Q: The target is an XRE family transcriptional regulator from Enterobacteriaceae. Its mostly helical site mixes tryptophans and aliphatic side chains with charges of both signs, so a binder has to cover greasy surface without stranding a charge. The starting design is a 94-residue minibinder.

Target: MTGWELRIWRKSMLWSREKAAREFGVTQRTWHAWENAVQVDVTVWRTTQALSVRDLLPHMQGMRKADIIRRLENELGETAEDV

Starting binder: SLIKELKDRLLSSPASPELAIEFIRTVAQEWKEEFADIQKKFYKSEAPEKVREGSREVVKFLFRRRGISQKPEVVEEATKIMQDVIMAELKAQQ

Modelled complex:
């Protein structure tokens, strides 16, 4: 994952850099460096997936089962269709 | 807050075209506040056509991360909004 993709992910969360840094347990300076890097560690990418699912959890009770599955596949990226 | 309400609507149900556009408008406004520092690293050219291509890629990524439908007419409208903000920022930074 590139730093650009990490920045776009943060924007999709509607988070400030301060919020993102706090969620990842790093300084804003470190977070800013990650977003400007050519590549970011894969663990950062996996954490973005987990946080995206966490964002969804409070809303799942009101969703249809098919919609929940579709959203999880979209966030986690692994399905029977991802060969 | 208005941001919190937008986020809750995006997460609670399939986004309408209007909600998808509101989401992009909100991101584009916040984008301009961060744009000056890194835009030259991520946009290959200031030419309107190239800025539009980059904006479309950003819009598609944002929609995918939020599970928003990528109907072509909605994507193009959202792309125009993003492009217009980016072009205005490029002009302002002369």
């Amino acid at each position: 994952m590139t730093g650009w993709e990490l920045r776009i992910w943060r924007k999709s969360m509607l988070w400030s850099r301060e919020k993102a840094a706090r969620e990842f347990g790093v300084t804003q300076r470190t977070w800013h460096a990650w977003e400007n890097a050519v590549q970011v560690d894969v663990t950062v990418w996996r954490t973005t997936q987990a946080l995206s699912v966490r964002d969804l959890l409070p809303h799942m009770q009101g969703m249809r089962k098919a919609d929940i599955i579709r959203r999880l596949e979209n966030e986690l990226g692994e399905t029977a269709e991802d060969v | 807050s208005l941001i919190k309400e937008l986020k809750d609507r995006l997460l609670s149900s399939p986004a309408s075209p209007e909600l998808a556009i509101e989401f992009i408008r909100t991101v584009a406004q916040e984008w301009k506040e961060e744009f000056a520092d890194i835009q030259k690293k991520f946009y290959k050219s200031e030419a309107p056509e190239k800025v539009r291509e980059g904006s479309r890629e950003v819009v598609k990524f944002l929609f995918r991360r939020r599970g928003i439908s990528q109907k072509p007419e909605v994507v193009e409208e959202a792309t125009k909004i993003m492009q217009d903000v980016i072009m205005a920022e490029l002009k302002a930074q002369q």

How are its variants judged?

A: All structures and effects on binding come from computation, and none is measured. Each variant is made from the best design so far and compared with it.

Q: Take F to Y at position 61 with R to K at position 64, in the binder's third helix. F61 rests on target E5 and I8, and the backbone of R64 hydrogen-bonds to target N74. Is this variant predicted to bind worse?

A: No, far better, and both replacements are carried forward. Y61 keeps the old packing, reaches target W4 and hydrogen-bonds to the backbone of target E5. K64 keeps the backbone bond and adds a salt bridge to target E78. The new hydroxyl and the new charge pair could both help, but their shares cannot be separated.

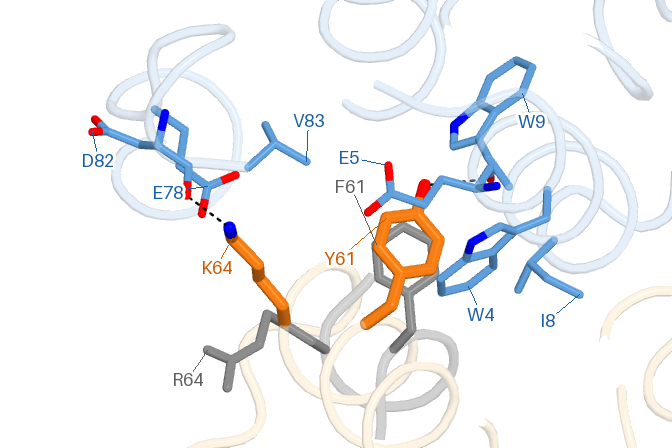
F to Y at position 61 and R to K at position 64, with old side chains gray, new ones orange and target residues, including W4, E5, I8 and E78, blue. Each close-up shows one of several predicted models, with close polar atoms joined by dashes; a bond that most other predictions lack is treated as absent in the text.

Q: In the second helix, binder E34 forms salt bridges with target R7 and R17 and lies against K11. Would predicted binding be better or worse after E to R at position 34?

A: Worse, apparently. R34 finds no lasting partner, and binder D37 loses its salt bridge to target R7. This basic patch probably repels another positive charge.

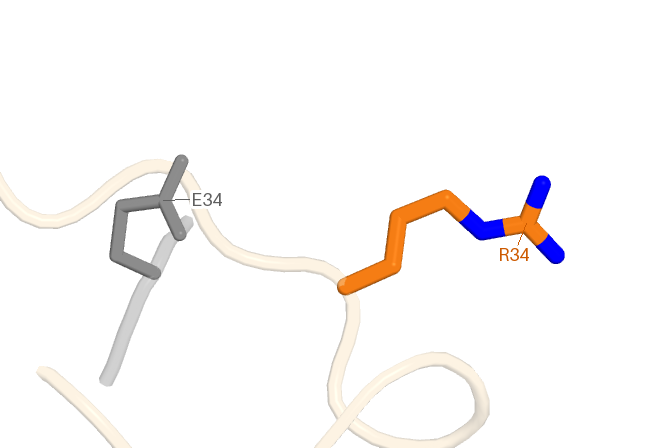
E to R at position 34, with the old binder laid onto the new pose.

Q: Binder W31 lies against target K11 and S12, while Y61 covers target W4, E5 and I8. True or false: W to Q at position 31 with Y to N at position 61 makes a weaker predicted binder.

A: True, much weaker. No reliable bound arrangement emerges, so the new contacts are unknown. Trading two aromatic rings for smaller amides plausibly removes too much packing.

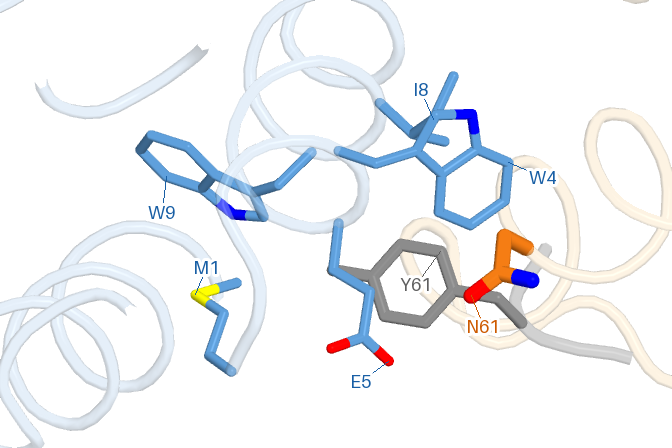
Y to N at position 61, with target W4, E5, I8 and W9.

Q: Now pair E to R at position 34 with K to L at position 64. E34 pairs with target R7 and R17, and K64 with target E78 and N74. True or false: predicted binding changes very little.

A: False; it deteriorates sharply in the prediction. The binder shifts, R34 has no stable contact, and L64 only grazes target N74. The drop exceeds that for R34 alone, suggesting that the lysine and its salt bridge contribute.

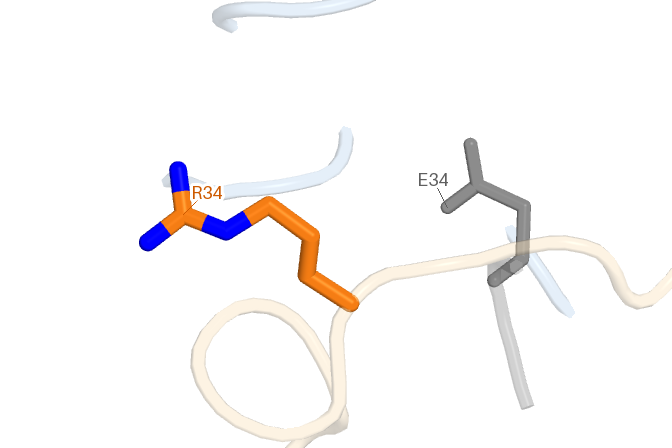
E to R at position 34, with the old binder superimposed on this variant's pose.

Q: In the first helix, binder L10 just brushes target R71. How does L to V at position 10 affect the computed favorability of binding?

A: It is essentially unaffected, and leucine stays. V10 has no persistent contact, but the leucine probably has little packing to lose.

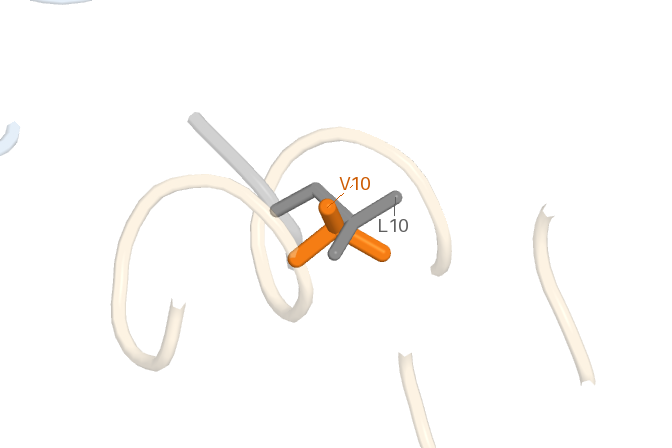
L to V at position 10, with the old binder overlaid on the new pose.

Q: Binder Y61 touches target W4, E5 and I8 and bonds to the E5 backbone. Would Y to I at position 61 be expected to disrupt binding?

A: Yes, predicted binding weakens. I61 reaches only target I8. Being hydrophobic is apparently not enough here, since isoleucine lacks both the ring's reach and the hydroxyl.

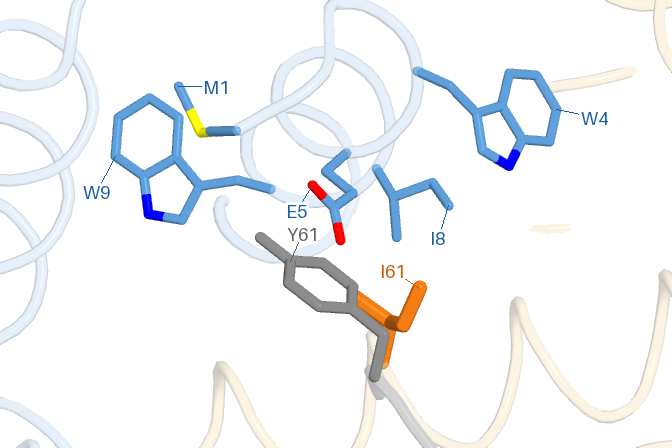
Y to I at position 61, with target W4, E5, I8 and W9.

Q: Consider W to Q at position 31 with R to Q at position 66. W31 meets target K11 and S12, and R66 hydrogen-bonds to the backbone of target S12. Is this variant expected to bind worse?

A: Yes, the prediction is worse. Q31 retains only target K11, Q66 skims target S12 and R71, and binder K7 loses its salt bridge to target D55. Thinner contact around target S12 may be the cause, and either replacement could be responsible.

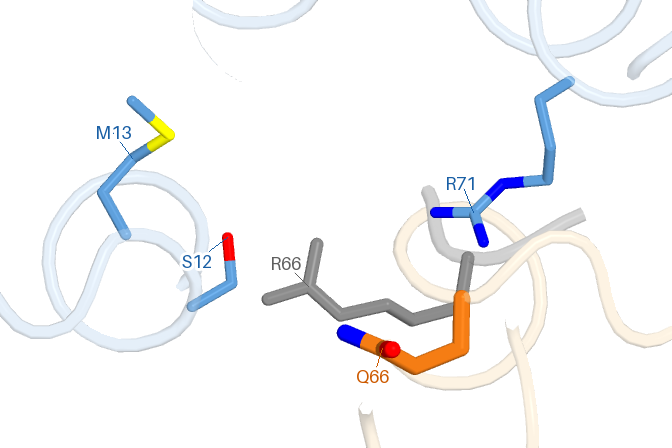
R to Q at position 66, with target S12, M13 and R71.

Q: Binder P14, in a loop, touches target D67. Binder R65 lies on target W9, hydrogen-bonds to T48 and S52, and pairs with E75. Is modelled binding better or worse after P to Y at position 14 with R to V at position 65?

A: Far worse, it appears. The binder repositions, with Y14 against target S52, V53, L56 and L57. V65 sits on target E5, I8 and W9, and its backbone bonds to Q49. These contacts may fail to make up for the arginine's polar network, though losing the loop's rigid proline could also matter.

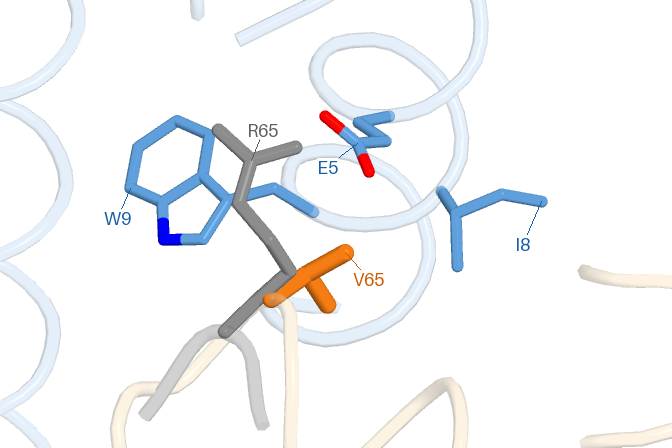
R to V at position 65, with target E5, I8 and W9 and the old binder laid onto the new pose.

Q: Binder D37, in the second helix, has a salt bridge to target R7. True or false: D to W at position 37 weakens predicted binding.

A: False; predicted binding barely shifts, and aspartate stays. W37 lies against target W4 and R7, while binder L62 loses touch with target I8. The added packing may roughly offset the losses.

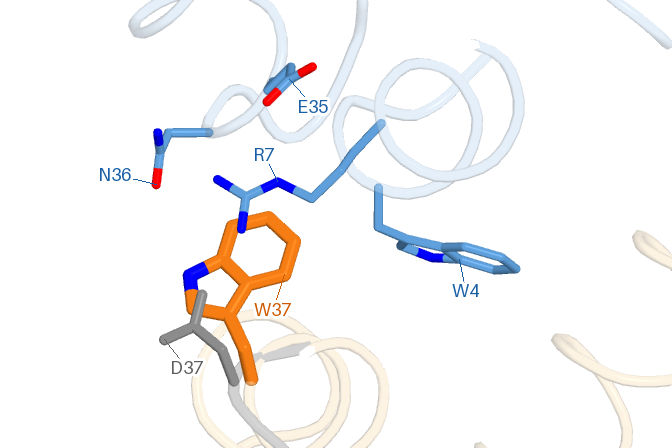
D to W at position 37, with target W4, R7, E35 and N36.

Q: Combine D to W at position 37 with L to W at position 10. D37 pairs with target R7, and L10 grazes target R71. True or false: computed binding stays close to that of the best design so far.

A: False; it is predicted to deteriorate. W37 again covers target W4 and R7, while W10 meets target S12 and binder R66 loses its bond to that serine's backbone. Since W37 alone is tolerated, the bulk at position 10 is the likelier cause.

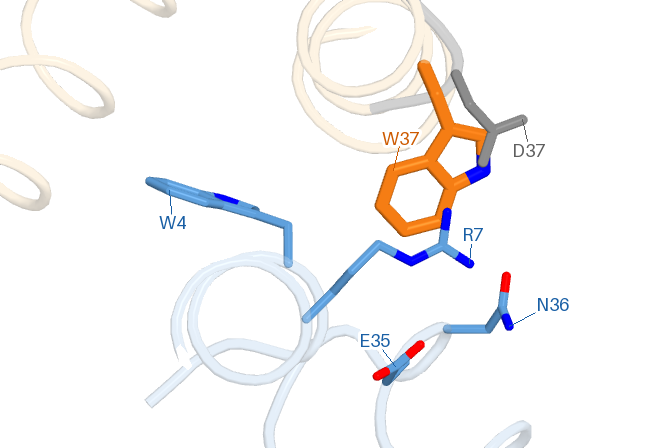
D to W at position 37 in the paired variant, with target W4, R7, E35 and N36.

Q: Binder F35, in the second helix, rests against target I8. What does F to L at position 35 do to the predicted favorability of binding?

A: It goes up, and L35 joins the best design so far. The leucine hardly reaches target I8, so its own contacts do not explain the gain. Elsewhere, binder I38 meets target R7, the backbone of binder L10 bonds to target R71, and binder R65 bonds to the backbone of target T48. A smaller side chain may let the helices settle more snugly.

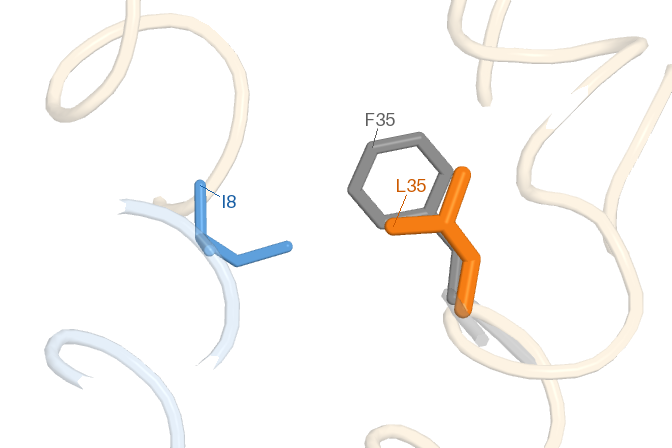
F to L at position 35, with target I8.

Q: Binder R65 still engages target W9, T48, S52 and E75. Would R to E at position 65 disrupt modelled binding?

A: Yes, the predicted disruption is severe. E65 stays on target W9 and bonds to target S12, but the links to T48, S52 and E75 vanish, and the binder's first helix loses contacts too. With target E75 and D55 nearby, this position probably needs a positive charge, which also fits the valine variant.

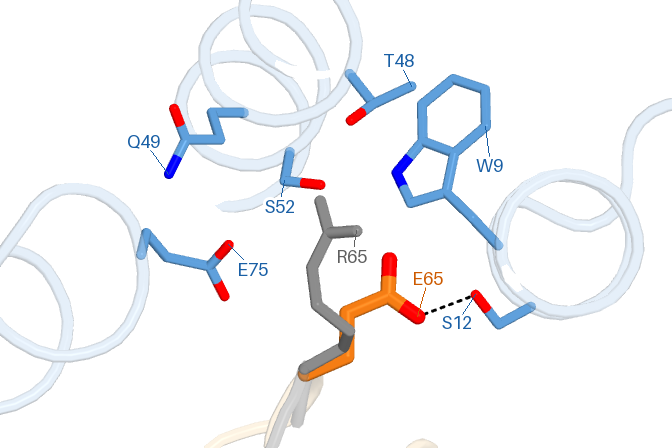
R to E at position 65, with target W9, S12, T48, S52 and E75.

Q: Take E to W at position 57 with Y to Q at position 61, both in the third helix. E57 touches target W4, and Y61 spans target W4, E5 and I8. Is this variant predicted to bind worse?

A: Yes, far worse. W57 spreads over target W4, E5 and I8, while Q61 scarcely reaches E5 and I8. The effects are not isolated, but a ring one helical turn away seems unable to stand in for the tyrosine.

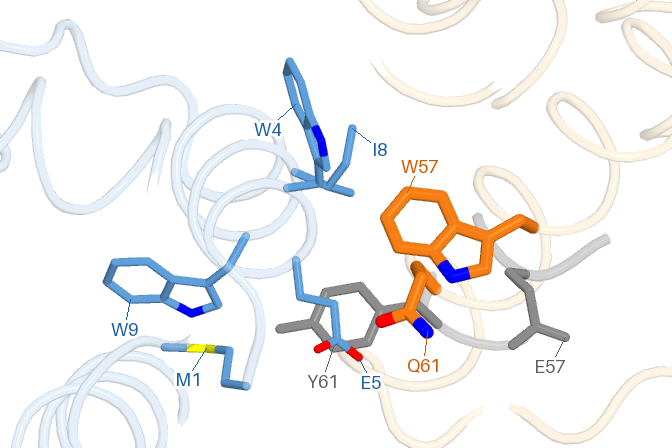
E to W at position 57 and Y to Q at position 61, with target W4, E5, I8 and W9.

Q: Binder E34 pairs with target R7 and R17, while binder R66 now sits near the like charge of target R71. Would predicted binding be better or worse after E to D at position 34 with R to F at position 66?

A: Better, and both are carried forward. D34 forms salt bridges with target R7, K11 and R17, and F66 rests on target S12. The shorter acid may fit the basic patch more closely, and phenylalanine may relieve repulsion, but neither can be credited alone. Binder Y61 loses its bond to the target E5 backbone, so that bond seems dispensable.

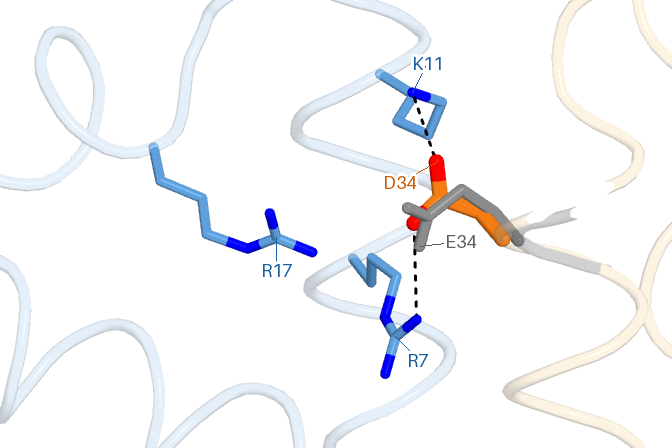
E to D at position 34, with target R7, K11 and R17.

Q: Binder I3, early in the first helix, only brushes target L14. True or false: I to M at position 3 gives a weaker predicted binder.

A: False; predicted binding hardly moves, and isoleucine stays. M3 touches target L14 just as lightly, so this edge position probably accepts either hydrophobic side chain.

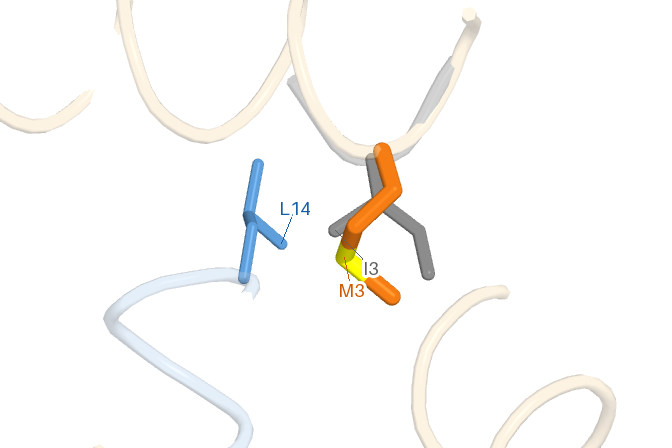
I to M at position 3, with target L14.

Q: Binder S13, in a loop, has no lasting contact. Binder K41 hydrogen-bonds to target N36 but lies near the positive target R7. True or false: S to A at position 13 with K to L at position 41 changes computed binding very little.

A: True, and neither is kept. A13 also has no stable partner, L41 skims target R7 and N36, and binder F42 gains target A37. Losing a hydrogen bond and relieving a repulsion may cancel out.

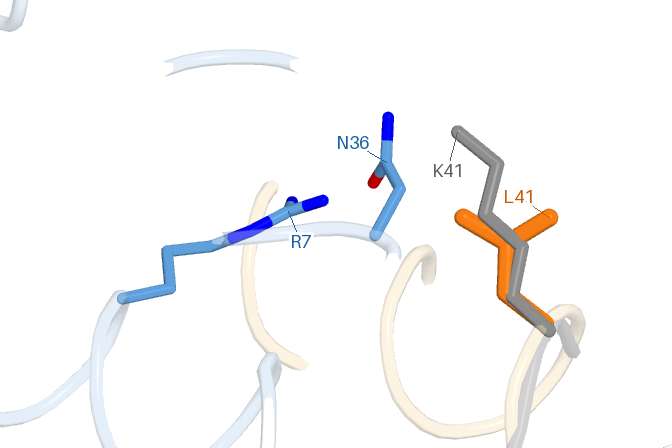
K to L at position 41, with target R7 and N36.

Q: The backbone of binder L10 bonds to target R71, and binder F42, in the second helix, covers target G3, W4 and N36. How does L to K at position 10 with F to A at position 42 affect the modelled favorability of binding?

A: It goes down steeply. K10 holds no steady contact, A42 hardly reaches target W4, and binder S12 loses its bond to target H59. Removing the ring probably uncovers hydrophobic surface, while lysine may be unwelcome near target R71. Either could dominate.

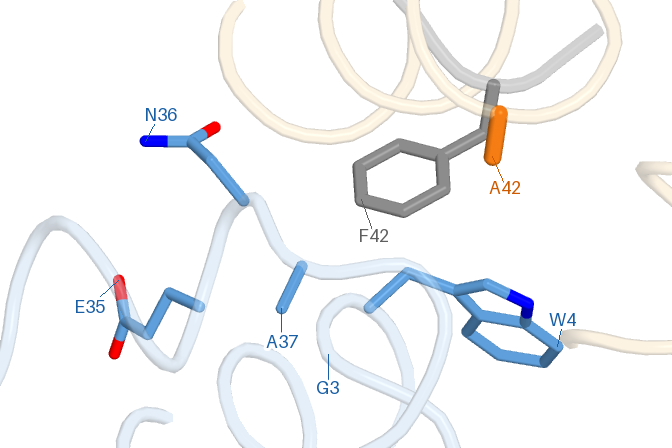
F to A at position 42, with target G3, W4, N36 and A37.

Q: Binder K7, in the first helix, bonds to the backbone of target S12, lies against L14 and pairs with D55. Would K to I at position 7 disrupt predicted binding?

A: No, it looks undisturbed in the prediction, and lysine stays. I7 nestles against target S12 and L14 without the salt bridge, so packing may be an adequate substitute here.

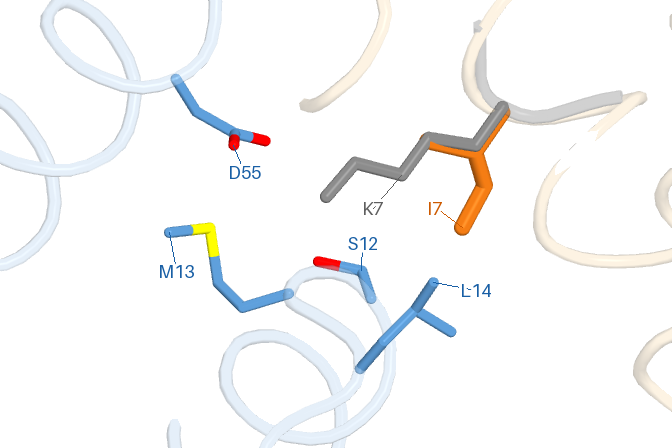
K to I at position 7, with target S12, M13, L14 and D55.

Q: Binder Y43, in the second helix, makes glancing contact with target W4. Is the variant with Y to F at position 43 expected to bind worse?

A: No, about equally, and tyrosine stays. F43 sits more fully against target W4, while binder K41 loses its bond to target N36. The hydroxyl appears to matter little.

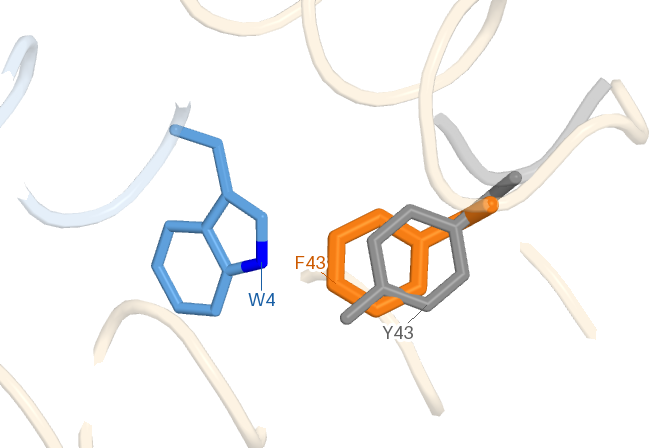
Y to F at position 43, with target W4.

Q: Which design is best overall?

A: The one carrying D34, L35, Y61, K64 and F66, which is predicted to bind far better than the start and has a confidently modelled interface.

Its sequence: SLIKELKDRLLSSPASPELAIEFIRTVAQEWKEDLADIQKKFYKSEAPEKVREGSREVVKYLFKRFGISQKPEVVEEATKIMQDVIMAELKAQQ

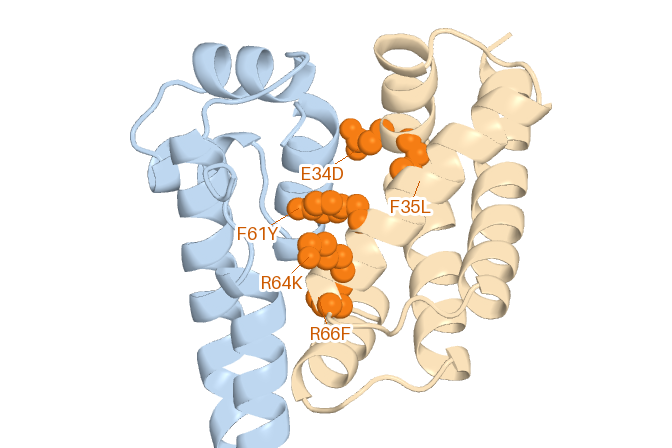
The whole final complex, with the target pale blue, the binder pale orange and the side chains that differ from the start as orange spheres.

Q: What does this target want from a binder?

A: The predictions favor hydrophobic cover over target W4 and I8, with tyrosine at binder position 61 supported by W31, I38, F42, V58 and L62. The case for Y61 is the most direct, since W31 and F42 are replaced only in paired variants.

Around that patch they favor matched charges: an acid at binder position 34 facing target R7, K11 and R17, arginine at 65 near target D55 and E75, and probably lysine at 64 beside target E78. Leucine is preferred to phenylalanine at 35, and phenylalanine does well at 66 in the company of D34. Binder positions 3, 7, 13, 37, 41 and 43 tolerate the replacements tried.

The predictions argue against reversing the charge at 34 or 65 and against removing the ring at 61, even with another aromatic nearby. Less directly, they also disfavor shrinking 31 or 42 and putting a bulky or positive side chain at 10.